# Side-chain changes in an antibody Fv modelled against Bacillus cereus phosphoribosyl-ATP pyrophosphatase

The starting design was an antibody Fv that could not be placed reliably on its target, phosphoribosyl-ATP pyrophosphatase from Bacillus cereus. All structures and outcomes described here were computational predictions, and none was tested experimentally.

Target sequence: MENTFKLLFETIEERKRNPLPESYTNYLFSKGEDKILKKIGEECTEVIIASKNNDKEELVKEMVDVLYHCFVLLAEKNIPLEDIMEEVTERNGKLSRVGDRREIDTL

Starting design: VH: QITLKESGPTLVKPTQTLTLTCTFSGFSFSTEGEVLSWIRQPPGKALEWLASIFWDDSKANNPSLKSRLTVTKDTSKNQVVLTMTNMDPVDTATYYCARKEMNYLVPFGRIVWGQGTLVTVSS VL: DIQMTQSPSSLSTSVGDRVTITCRASQGFRLDFAWYQQKPGKAPKLLIYAASNRQSGVASRFSGSGSGTDFTFTISSLQPEDVATYFCQQASRNSRTFGQGTKLEIK

A model of the two together, with the target as the first chain:
Amino acid sequence: MENTFKLLFETIEERKRNPLPESYTNYLFSKGEDKILKKIGEECTEVIIASKNNDKEELVKEMVDVLYHCFVLLAEKNIPLEDIMEEVTERNGKLSRVGDRREIDTL
Amino acid sequence: QITLKESGPTLVKPTQTLTLTCTFSGFSFSTEGEVLSWIRQPPGKALEWLASIFWDDSKANNPSLKSRLTVTKDTSKNQVVLTMTNMDPVDTATYYCARKEMNYLVPFGRIVWGQGTLVTVSS
Amino acid sequence: DIQMTQSPSSLSTSVGDRVTITCRASQGFRLDFAWYQQKPGKAPKLLIYAASNRQSGVASRFSGSGSGTDFTFTISSLQPEDVATYFCQQASRNSRTFGQGTKLEIK
Repeated sequence: MENTFKLLFETIEERKRNPLPESYTNYLFSKGEDKILKKIGEECTEVIIASKNNDKEELVKEMVDVLYHCFVLLAEKNIPLEDIMEEVTERNGKLSRVGDRREIDTL
Repeated sequence: QITLKESGPTLVKPTQTLTLTCTFSGFSFSTEGEVLSWIRQPPGKALEWLASIFWDDSKANNPSLKSRLTVTKDTSKNQVVLTMTNMDPVDTATYYCARKEMNYLVPFGRIVWGQGTLVTVSS
Repeated sequence: DIQMTQSPSSLSTSVGDRVTITCRASQGFRLDFAWYQQKPGKAPKLLIYAASNRQSGVASRFSGSGSGTDFTFTISSLQPEDVATYFCQQASRNSRTFGQGTKLEIK
């Protein structure tokens, strides 16, 4: 599960480093942030439509498209996926990190 | 079904400009995700990608040929046009157009080729 | 510049035989390697994409494998209709490079 999303993000990052002709990801990078943001909004609208239509198969497809475009945005802005993962981990109720407390204590 | 056909001159003199037209049917090029590409194959040699045009009129070109290539589209006529300047005998090849529907998970997706047209550049 | 070395340049073998064709890229590649079949006077036909995935409608006797710079195309049991030229393609950075081809004939 987690590995699948990491592979998707790694593929997006690789397209940024080594562009491919006729790659949709590279098309998005060439158009820039505003295009990527527009696509996120469009795919979110399709999620809403699929949900209101009770179409589970279409809802899953549109959700993948939302996640994909969000990952393209992260790559466009040079935000590593690990930053997203760390934010989720912090919200899961981790109070503090041993490393952070050690840094403060040694000062 | 999707079909593509290349048309234009079969004989061109050195230094002249080549203009080829790809006429297609079975899809609308205004649809998001549609890409049309020009590819050539010299007799007995490997295929060489020349240029691509996207549904939104964005373009990509082979960097080694960029200064010689122009690609335009006319969606009302279902046509894409390749212009290649300063032709030389080494440019003798079969020229193909090909259509691809983009898929962000797989780069090569579904592709349909035209039959190709042989263009000879005589010295 | 990425150069493709495909071997053999020609191959003559019998119906039912296993056929193996290799391509080597001058630099490392990701999963964006493809294999095509081209019959005389016809446009190329995509058989294998992303190094190992068969295109829809392609017979199961065709397969691809490999990673890095070395890629292999296999016909498990040659059929009469498989007489053609086969070639590899890579796409990375602002380039799309094809192999020189392997002319396959039946004895």

Residues were numbered sequentially along each chain, not by an antibody scheme, and binder residues are labelled heavy or light. Each trial was built on and compared with the baseline, the best design up to that point.

## Trial 1: heavy Tyr104 to Pro, heavy Ile111 to Val

With heavy Tyr104 changed to Pro and heavy Ile111 to Val, the Fv was predicted to bind just as poorly as before. Neither design had a dependable pose in which to interpret these CDR-H3 changes, and the starting design remained the baseline.

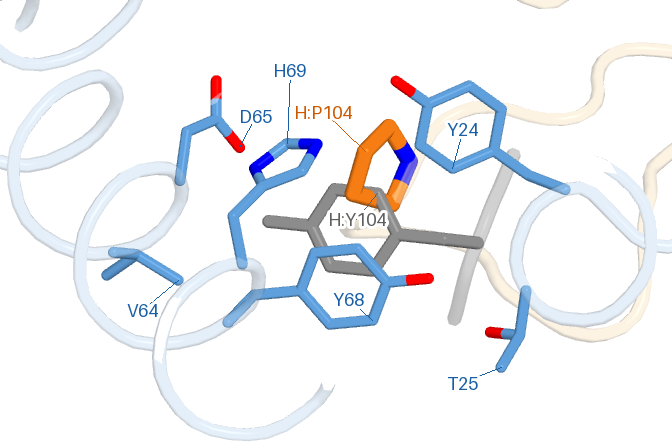
Heavy Tyr104 to Pro, with the old side chain in gray, the new one in orange and target residues, including Tyr24, Asp65 and Tyr68, in blue. The close-ups each come from a single predicted structure, whose polar contacts are dashed; some don't hold up in repeat predictions, and the text doesn't count them.

## Trial 2: heavy Tyr104 to Pro, light Ser92 to Gly

The model estimated that heavy Tyr104 to Pro with light Ser92 to Gly boosted binding slightly. A pose emerged in which heavy Pro104 rested against target Tyr68, while light Gly92 in CDR-L3 grazed target Pro19 and Leu20. Proline had not helped in trial 1, so the glycine or the pairing may have mattered. Both changes were carried forward.

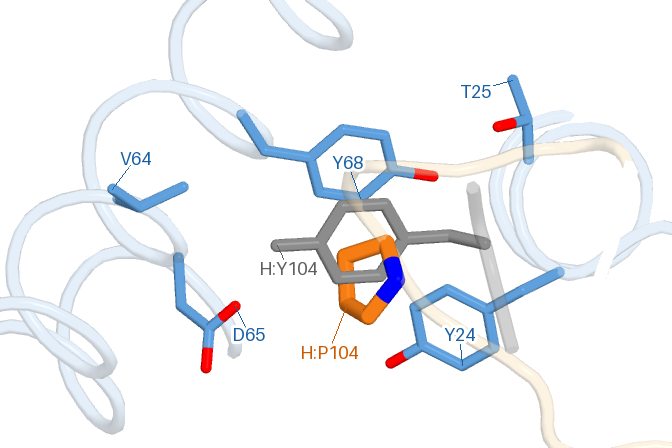
Heavy Tyr104 to Pro, shown with target Tyr24, Thr25, Val64, Asp65 and Tyr68.

## Trial 3: heavy Phe54 to Met, light Arg93 to Tyr

Introducing heavy Phe54 to Met and light Arg93 to Tyr left predicted affinity about unchanged. Heavy Phe54 in CDR-H2 had lain against target Glu22 and Tyr27, and light Arg93 in CDR-L3 had hydrogen-bonded to target Asn18. The variant's placement was too uncertain to assign new contacts, and it was not kept.

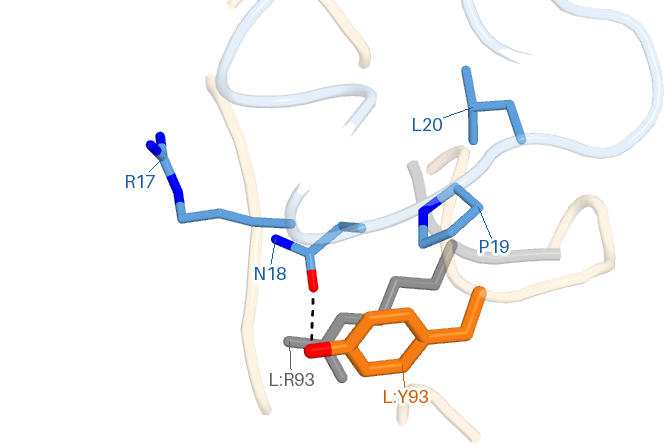
Light Arg93 to Tyr, shown with target Arg17, Asn18, Pro19 and Leu20.

## Trial 4: heavy Gly33 to Ile, light Gly92 to Ser

Per the model, heavy Gly33 to Ile with light Gly92 to Ser probably lowered affinity. Heavy Gly33 in CDR-H1 had skimmed target Tyr24, and light Gly92 had skimmed target Pro19 and Leu20. The variant lacked a reliable pose and was discarded. Either site may have needed the small size or flexibility of glycine.

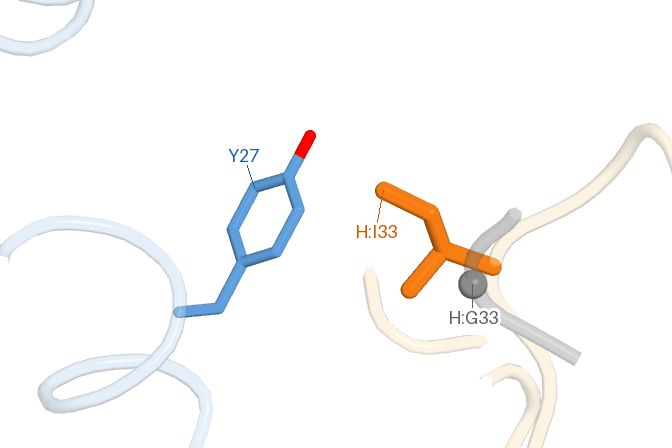
Heavy Gly33 to Ile near target Tyr27, with the old binder laid onto the new pose.

## Trial 5: heavy Pro107 to Tyr, light Asn94 to Trp

After heavy Pro107 to Tyr and light Asn94 to Trp, computed affinity roughly held. Heavy Pro107 in CDR-H3 had made marginal contact with target Arg15, as had light Asn94 in CDR-L3 with target Pro19 and Pro21. No trustworthy pose was obtained with the aromatic replacements, and the baseline stood.

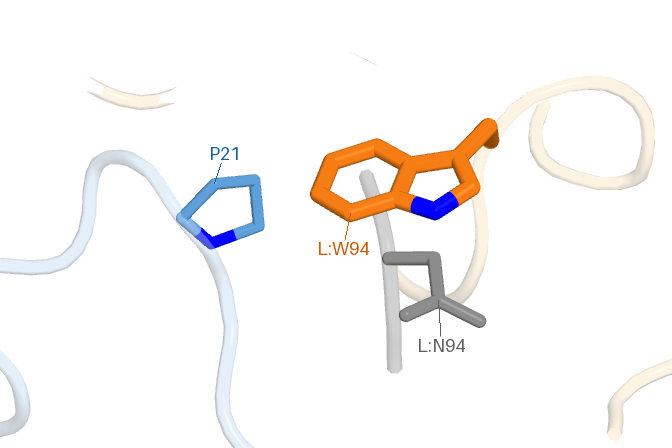
Light Asn94 to Trp near target Pro21, with the old binder laid onto the new pose.

## Trial 6: heavy Ile111 to Val

In silico, the affinity of the heavy Ile111 to Val variant was about on par with the baseline. Neither side chain at this CDR-H3 position touched the target consistently, which may explain why shortening it mattered little despite some shifts elsewhere. Isoleucine was retained.

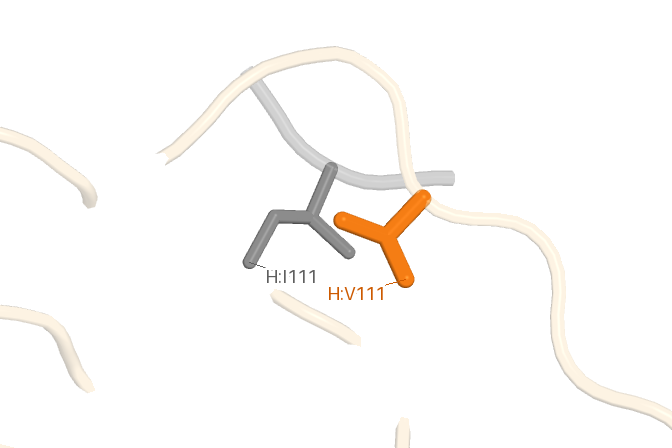
Heavy Ile111 to Val, with no target residue close enough to be drawn.

## Trial 7: heavy Asn103 to Thr, light Ser95 to Gly

With heavy Asn103 changed to Thr and light Ser95 to Gly, the Fv was expected to bind far more strongly. Heavy position 103 in CDR-H3 had no persistent target contact before or after, and light position 95 in CDR-L3 still only brushed target Pro21. Elsewhere, heavy Ser58 gained a hydrogen bond to target Lys31, light Arg93 settled against target Pro19, and heavy Phe54 left target Glu22. These contacts did not explain so large a gain, which may have reflected altered loop conformations. Both changes entered the baseline.

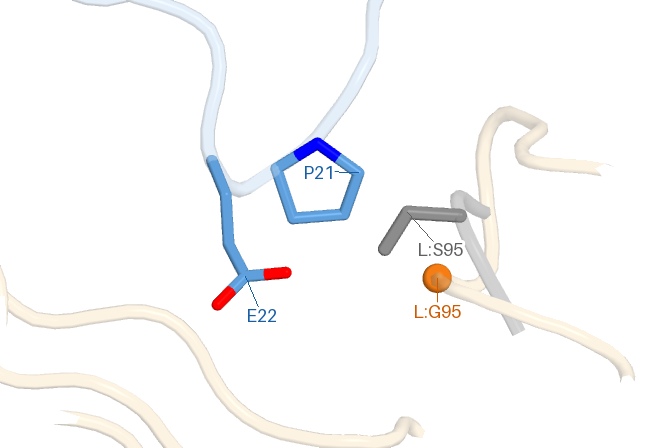
Light Ser95 to Gly, shown with target Pro21 and Glu22.

## Trial 8: heavy Phe54 to Ile

The model estimated that heavy Phe54 to Ile made little difference to binding. Isoleucine preserved the packing against target Tyr27, suggesting that an aliphatic group could replace the ring. Heavy Asp56 lost its hold on that tyrosine, while heavy Thr103 gained a backbone hydrogen bond with target Tyr24. The change was not adopted.

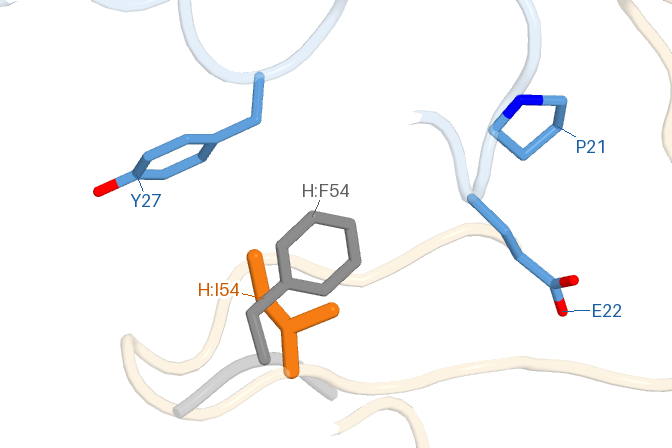
Heavy Phe54 to Ile, shown with target Pro21, Glu22 and Tyr27.

## Trial 9: heavy Asp56 to Val, light Leu31 to Met

Introducing heavy Asp56 to Val and light Leu31 to Met left modelled affinity much the same. In CDR-H2, valine gave up the aspartate's hydrogen bond to target Tyr27 and salt bridge with target Lys31. In CDR-L1, methionine lay more closely against target Leu7 than leucine had. This packing and a new salt bridge from heavy Lys100 to target Glu22 may have offset the losses. Neither change was kept.

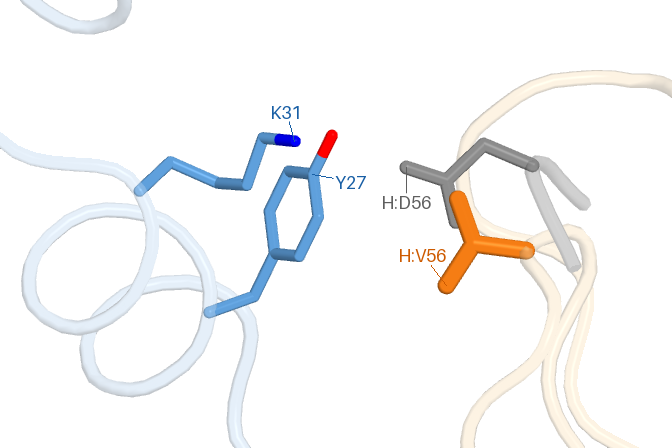
Heavy Asp56 to Val, shown with target Tyr27 and Lys31.

## Trial 10: heavy Glu32 to Gln, light Ala91 to Tyr

Per the model, heavy Glu32 to Gln with light Ala91 to Tyr lowered affinity sharply. Heavy Glu32 in CDR-H1 had formed salt bridges with target Lys35 and Lys39 and a hydrogen bond to target Tyr24, whereas neutral glutamine hardly reached them. In CDR-L3, tyrosine loosened the contact of light Ala91 with target Leu20. Lost charge pairing plausibly outweighed any relief of repulsion from target Glu42, although the bulky tyrosine could also have been responsible. Both changes were rejected.

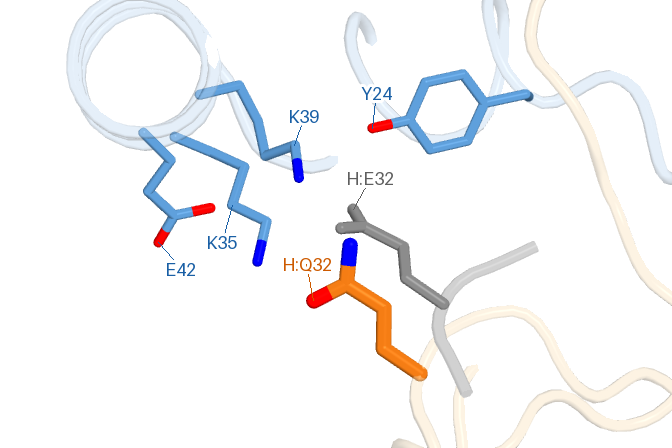
Heavy Glu32 to Gln, shown with target Tyr24, Lys35, Lys39 and Glu42.

## Trial 11: light Phe29 to Asn

Following light Phe29 to Asn, predicted affinity stayed about level. The CDR-L1 ring had covered target Thr11 and Glu14, and asparagine kept only a faint contact with the latter. Heavy Leu105 gained packing against target Thr11 and Ile12, perhaps compensating. The baseline was unchanged.

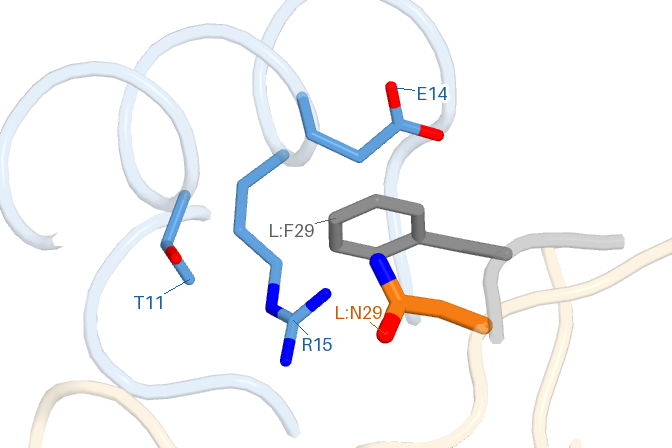
Light Phe29 to Asn, shown with target Thr11, Glu14 and Arg15.

## Trial 12: heavy Pro104 to Met

In silico, the heavy Pro104 to Met variant roughly matched the baseline in affinity. Proline had contacted target Tyr24 and Tyr68. Methionine lay against target Asp65 and Tyr68, and its backbone hydrogen-bonded to target Thr25. The site appeared to accept either nonpolar residue, and proline stayed.

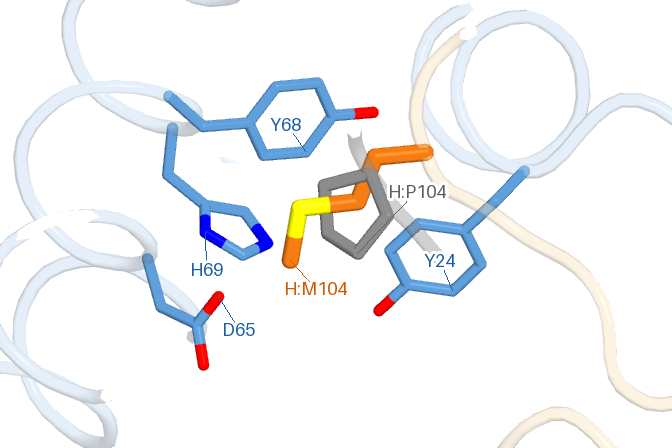
Heavy Pro104 to Met, shown with target Tyr24, Asp65, Tyr68 and His69.

## Trial 13: light Gly92 to Met, light Arg93 to Val

With light Gly92 changed to Met and light Arg93 to Val, the Fv was predicted to bind less strongly. Both new side chains pressed against target Leu20, and valine kept the contact with target Pro19, but the arginine's hydrogen bond to the backbone of target Arg17 disappeared. The added nonpolar contact may not have repaid the loss of that bond or of glycine's flexibility. The pair was dropped.

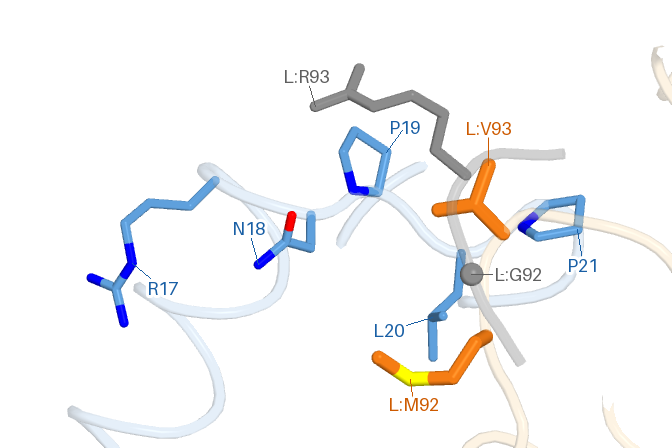
Light Arg93 to Val and light Gly92 to Met, shown with target Arg17 through Pro21.

## Trial 14: heavy Met102 to Phe

The model estimated that heavy Met102 to Phe boosted binding. Direct contacts did not account for this, since the CDR-H3 methionine had rested on target Ser23 and Tyr24, whereas phenylalanine only grazed the tyrosine. The stiffer ring may have repositioned the loops: heavy Phe54 regained target Glu22 and heavy Pro107 met target Thr11, although heavy Ser58 released target Lys31 and heavy Pro104 left target Tyr24. This variant became the baseline.

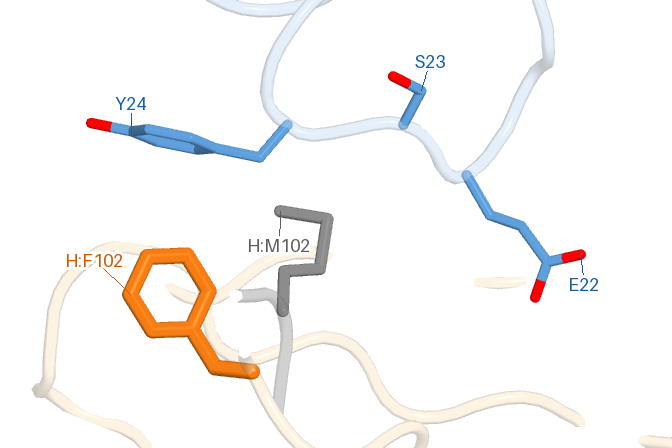
Heavy Met102 to Phe, shown with target Glu22, Ser23 and Tyr24.

## Trial 15: heavy Phe54 to Trp, heavy Phe102 to Met

Introducing heavy Phe54 to Trp and heavy Phe102 to Met greatly decreased computed affinity. Tryptophan added contacts with target Ser23 and Tyr24, but heavy Glu32 lost its hydrogen bond and packing with that tyrosine, and the restored methionine made no lasting target contact. Reversing trial 14 probably explained part of the decline, and crowding by the larger ring may have added to it. Neither change was retained.

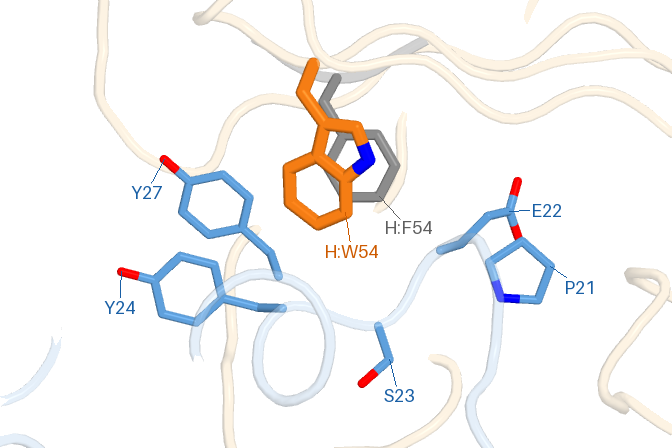
Heavy Phe54 to Trp, shown with target Pro21 through Tyr24 and Tyr27.

## Trial 16: heavy Phe102 to Trp

Per the model, heavy Phe102 to Trp probably did not alter affinity much. The larger ring reached target Tyr68, while packing was lost between heavy Trp55 and target Tyr24 and between heavy Pro107 and target Thr11. Either aromatic residue seemed suitable, and phenylalanine remained.

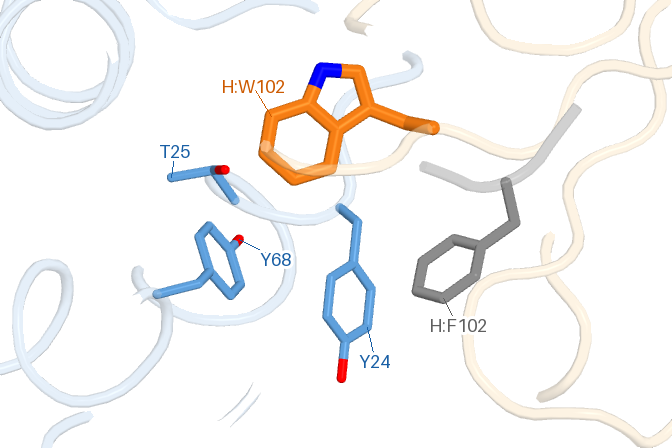
Heavy Phe102 to Trp, shown with target Tyr24, Thr25 and Tyr68.

## Trial 17: heavy Phe29 to Leu, light Phe29 to Asn

As a result of heavy Phe29 to Leu and light Phe29 to Asn, predicted affinity fell steeply. Light Asn29 hydrogen-bonded to target Glu14 but lacked the ring's contact with target Thr11. Heavy position 29 had no stable target contact in either form, yet nearby heavy Glu32 lost its bonds to target Tyr24 and Lys39. Because the light change alone had been tolerated on an earlier baseline, heavy Phe29 may have supported CDR-H1 from within, though a joint effect remained possible. The variant was discarded.

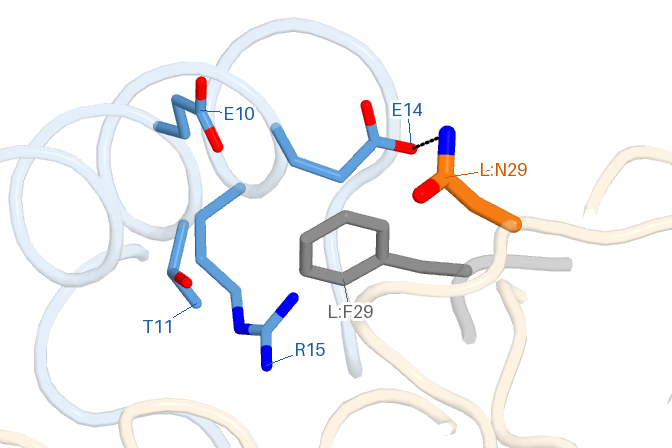
Light Phe29 to Asn, shown with target Glu10, Thr11, Glu14 and Arg15.

## Trial 18: heavy Phe102 to Met, light Arg93 to Ser

In silico, the variant with heavy Phe102 to Met and light Arg93 to Ser declined in affinity relative to the baseline. Methionine returned to target Ser23 and Tyr24, while the short serine lost the hydrogen bond to the target Arg17 backbone. Undoing trial 14 could have sufficed for the decline, so the cost of serine was unresolved. The baseline stood.

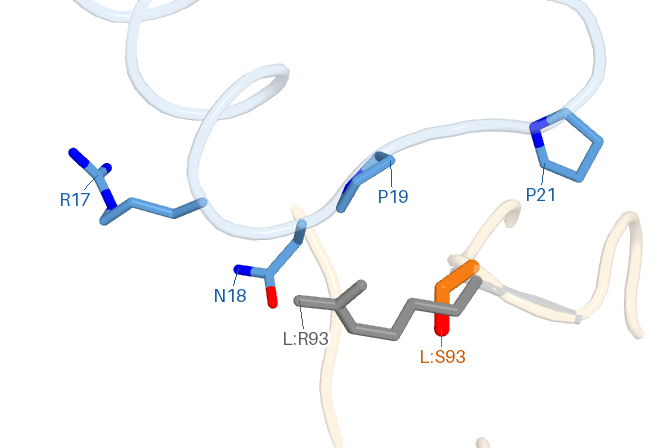
Light Arg93 to Ser, shown with target Arg17, Asn18, Pro19 and Pro21.

## Trial 19: heavy Val35 to Asn, heavy Lys100 to Arg

With heavy Val35 changed to Asn and heavy Lys100 to Arg, the Fv was expected to bind far less strongly. The original residues, in CDR-H1 and CDR-H3 respectively, had only brushed target Glu22, as did the asparagine. Arginine formed a salt bridge with this glutamate, which lost its packing with heavy Trp49 and its hydrogen bond with heavy Ser52. The changes may have disrupted an already well-fitted site, and neither was kept.

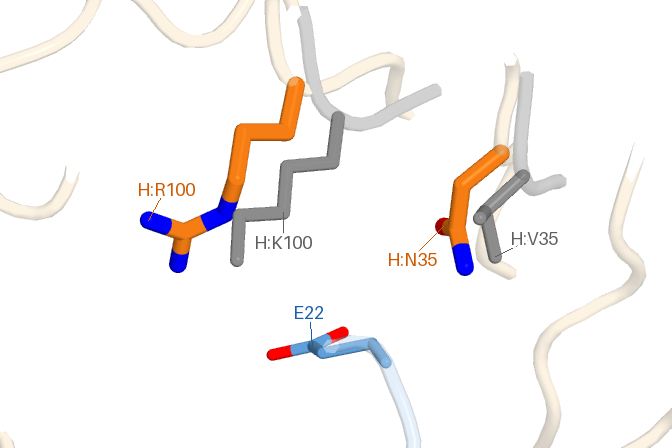
Heavy Lys100 to Arg and heavy Val35 to Asn, shown with target Glu22.

## The final design and what the predictions favored

The best design was that of trial 14, which combined heavy Met102 to Phe, Asn103 to Thr and Tyr104 to Pro with light Ser92 to Gly and Ser95 to Gly. It was predicted to bind far better than the starting design, with moderate confidence in its interface.

Final design: VH: QITLKESGPTLVKPTQTLTLTCTFSGFSFSTEGEVLSWIRQPPGKALEWLASIFWDDSKANNPSLKSRLTVTKDTSKNQVVLTMTNMDPVDTATYYCARKEFTPLVPFGRIVWGQGTLVTVSS VL: DIQMTQSPSSLSTSVGDRVTITCRASQGFRLDFAWYQQKPGKAPKLLIYAASNRQSGVASRFSGSGSGTDFTFTISSLQPEDVATYFCQQAGRNGRTFGQGTKLEIK

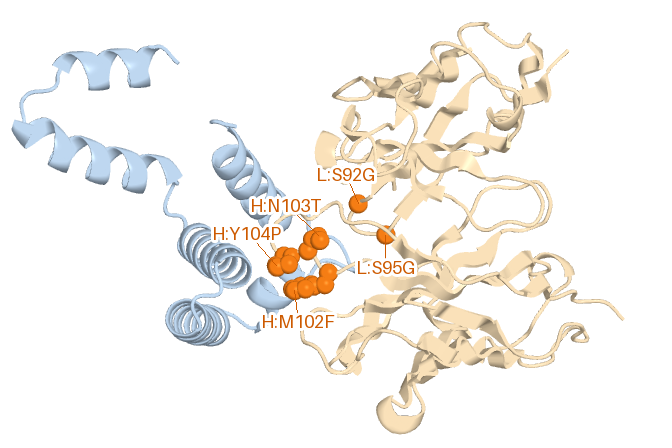
The final complex, with the target in pale blue, the binder in pale orange and side chains that differ from the start as orange spheres.

The predictions favored a binder that surrounded the target loop from Asn18 to Ser23. Target Glu22 received hydrogen bonds from the hydroxyl-bearing heavy Ser37 and Ser52, a salt bridge from light Arg96, and aromatic packing from heavy Phe54 and the heavy framework residue Trp49. The small heavy Ala60 and light Ala91 fitted against target Pro21 and Leu20, respectively, and the long light Arg93 reached the target Arg17 backbone.

On the flanking helices, acidic residues met the target's positive charges: heavy Glu32 paired with target Lys35 and Lys39, and light Asp32 with target Arg15. Heavy Trp55 covered target Tyr24 and Tyr27. Heavy Asp56 and light Phe29 also made contacts but appeared more replaceable.

The predictions further favored an aromatic residue at heavy position 102, Phe or Ile at heavy 54, and Pro or Met at heavy 104. Heavy Thr103 and the glycines at light 92 and 95 were supported only as parts of paired changes. Variants that neutralized heavy Glu32, shrank heavy Phe29, enlarged light Ala91 or Gly92, or put larger side chains around target Glu22 were disfavored, although each carried a second change. Additional direct contact was not by itself a dependable route to higher predicted affinity.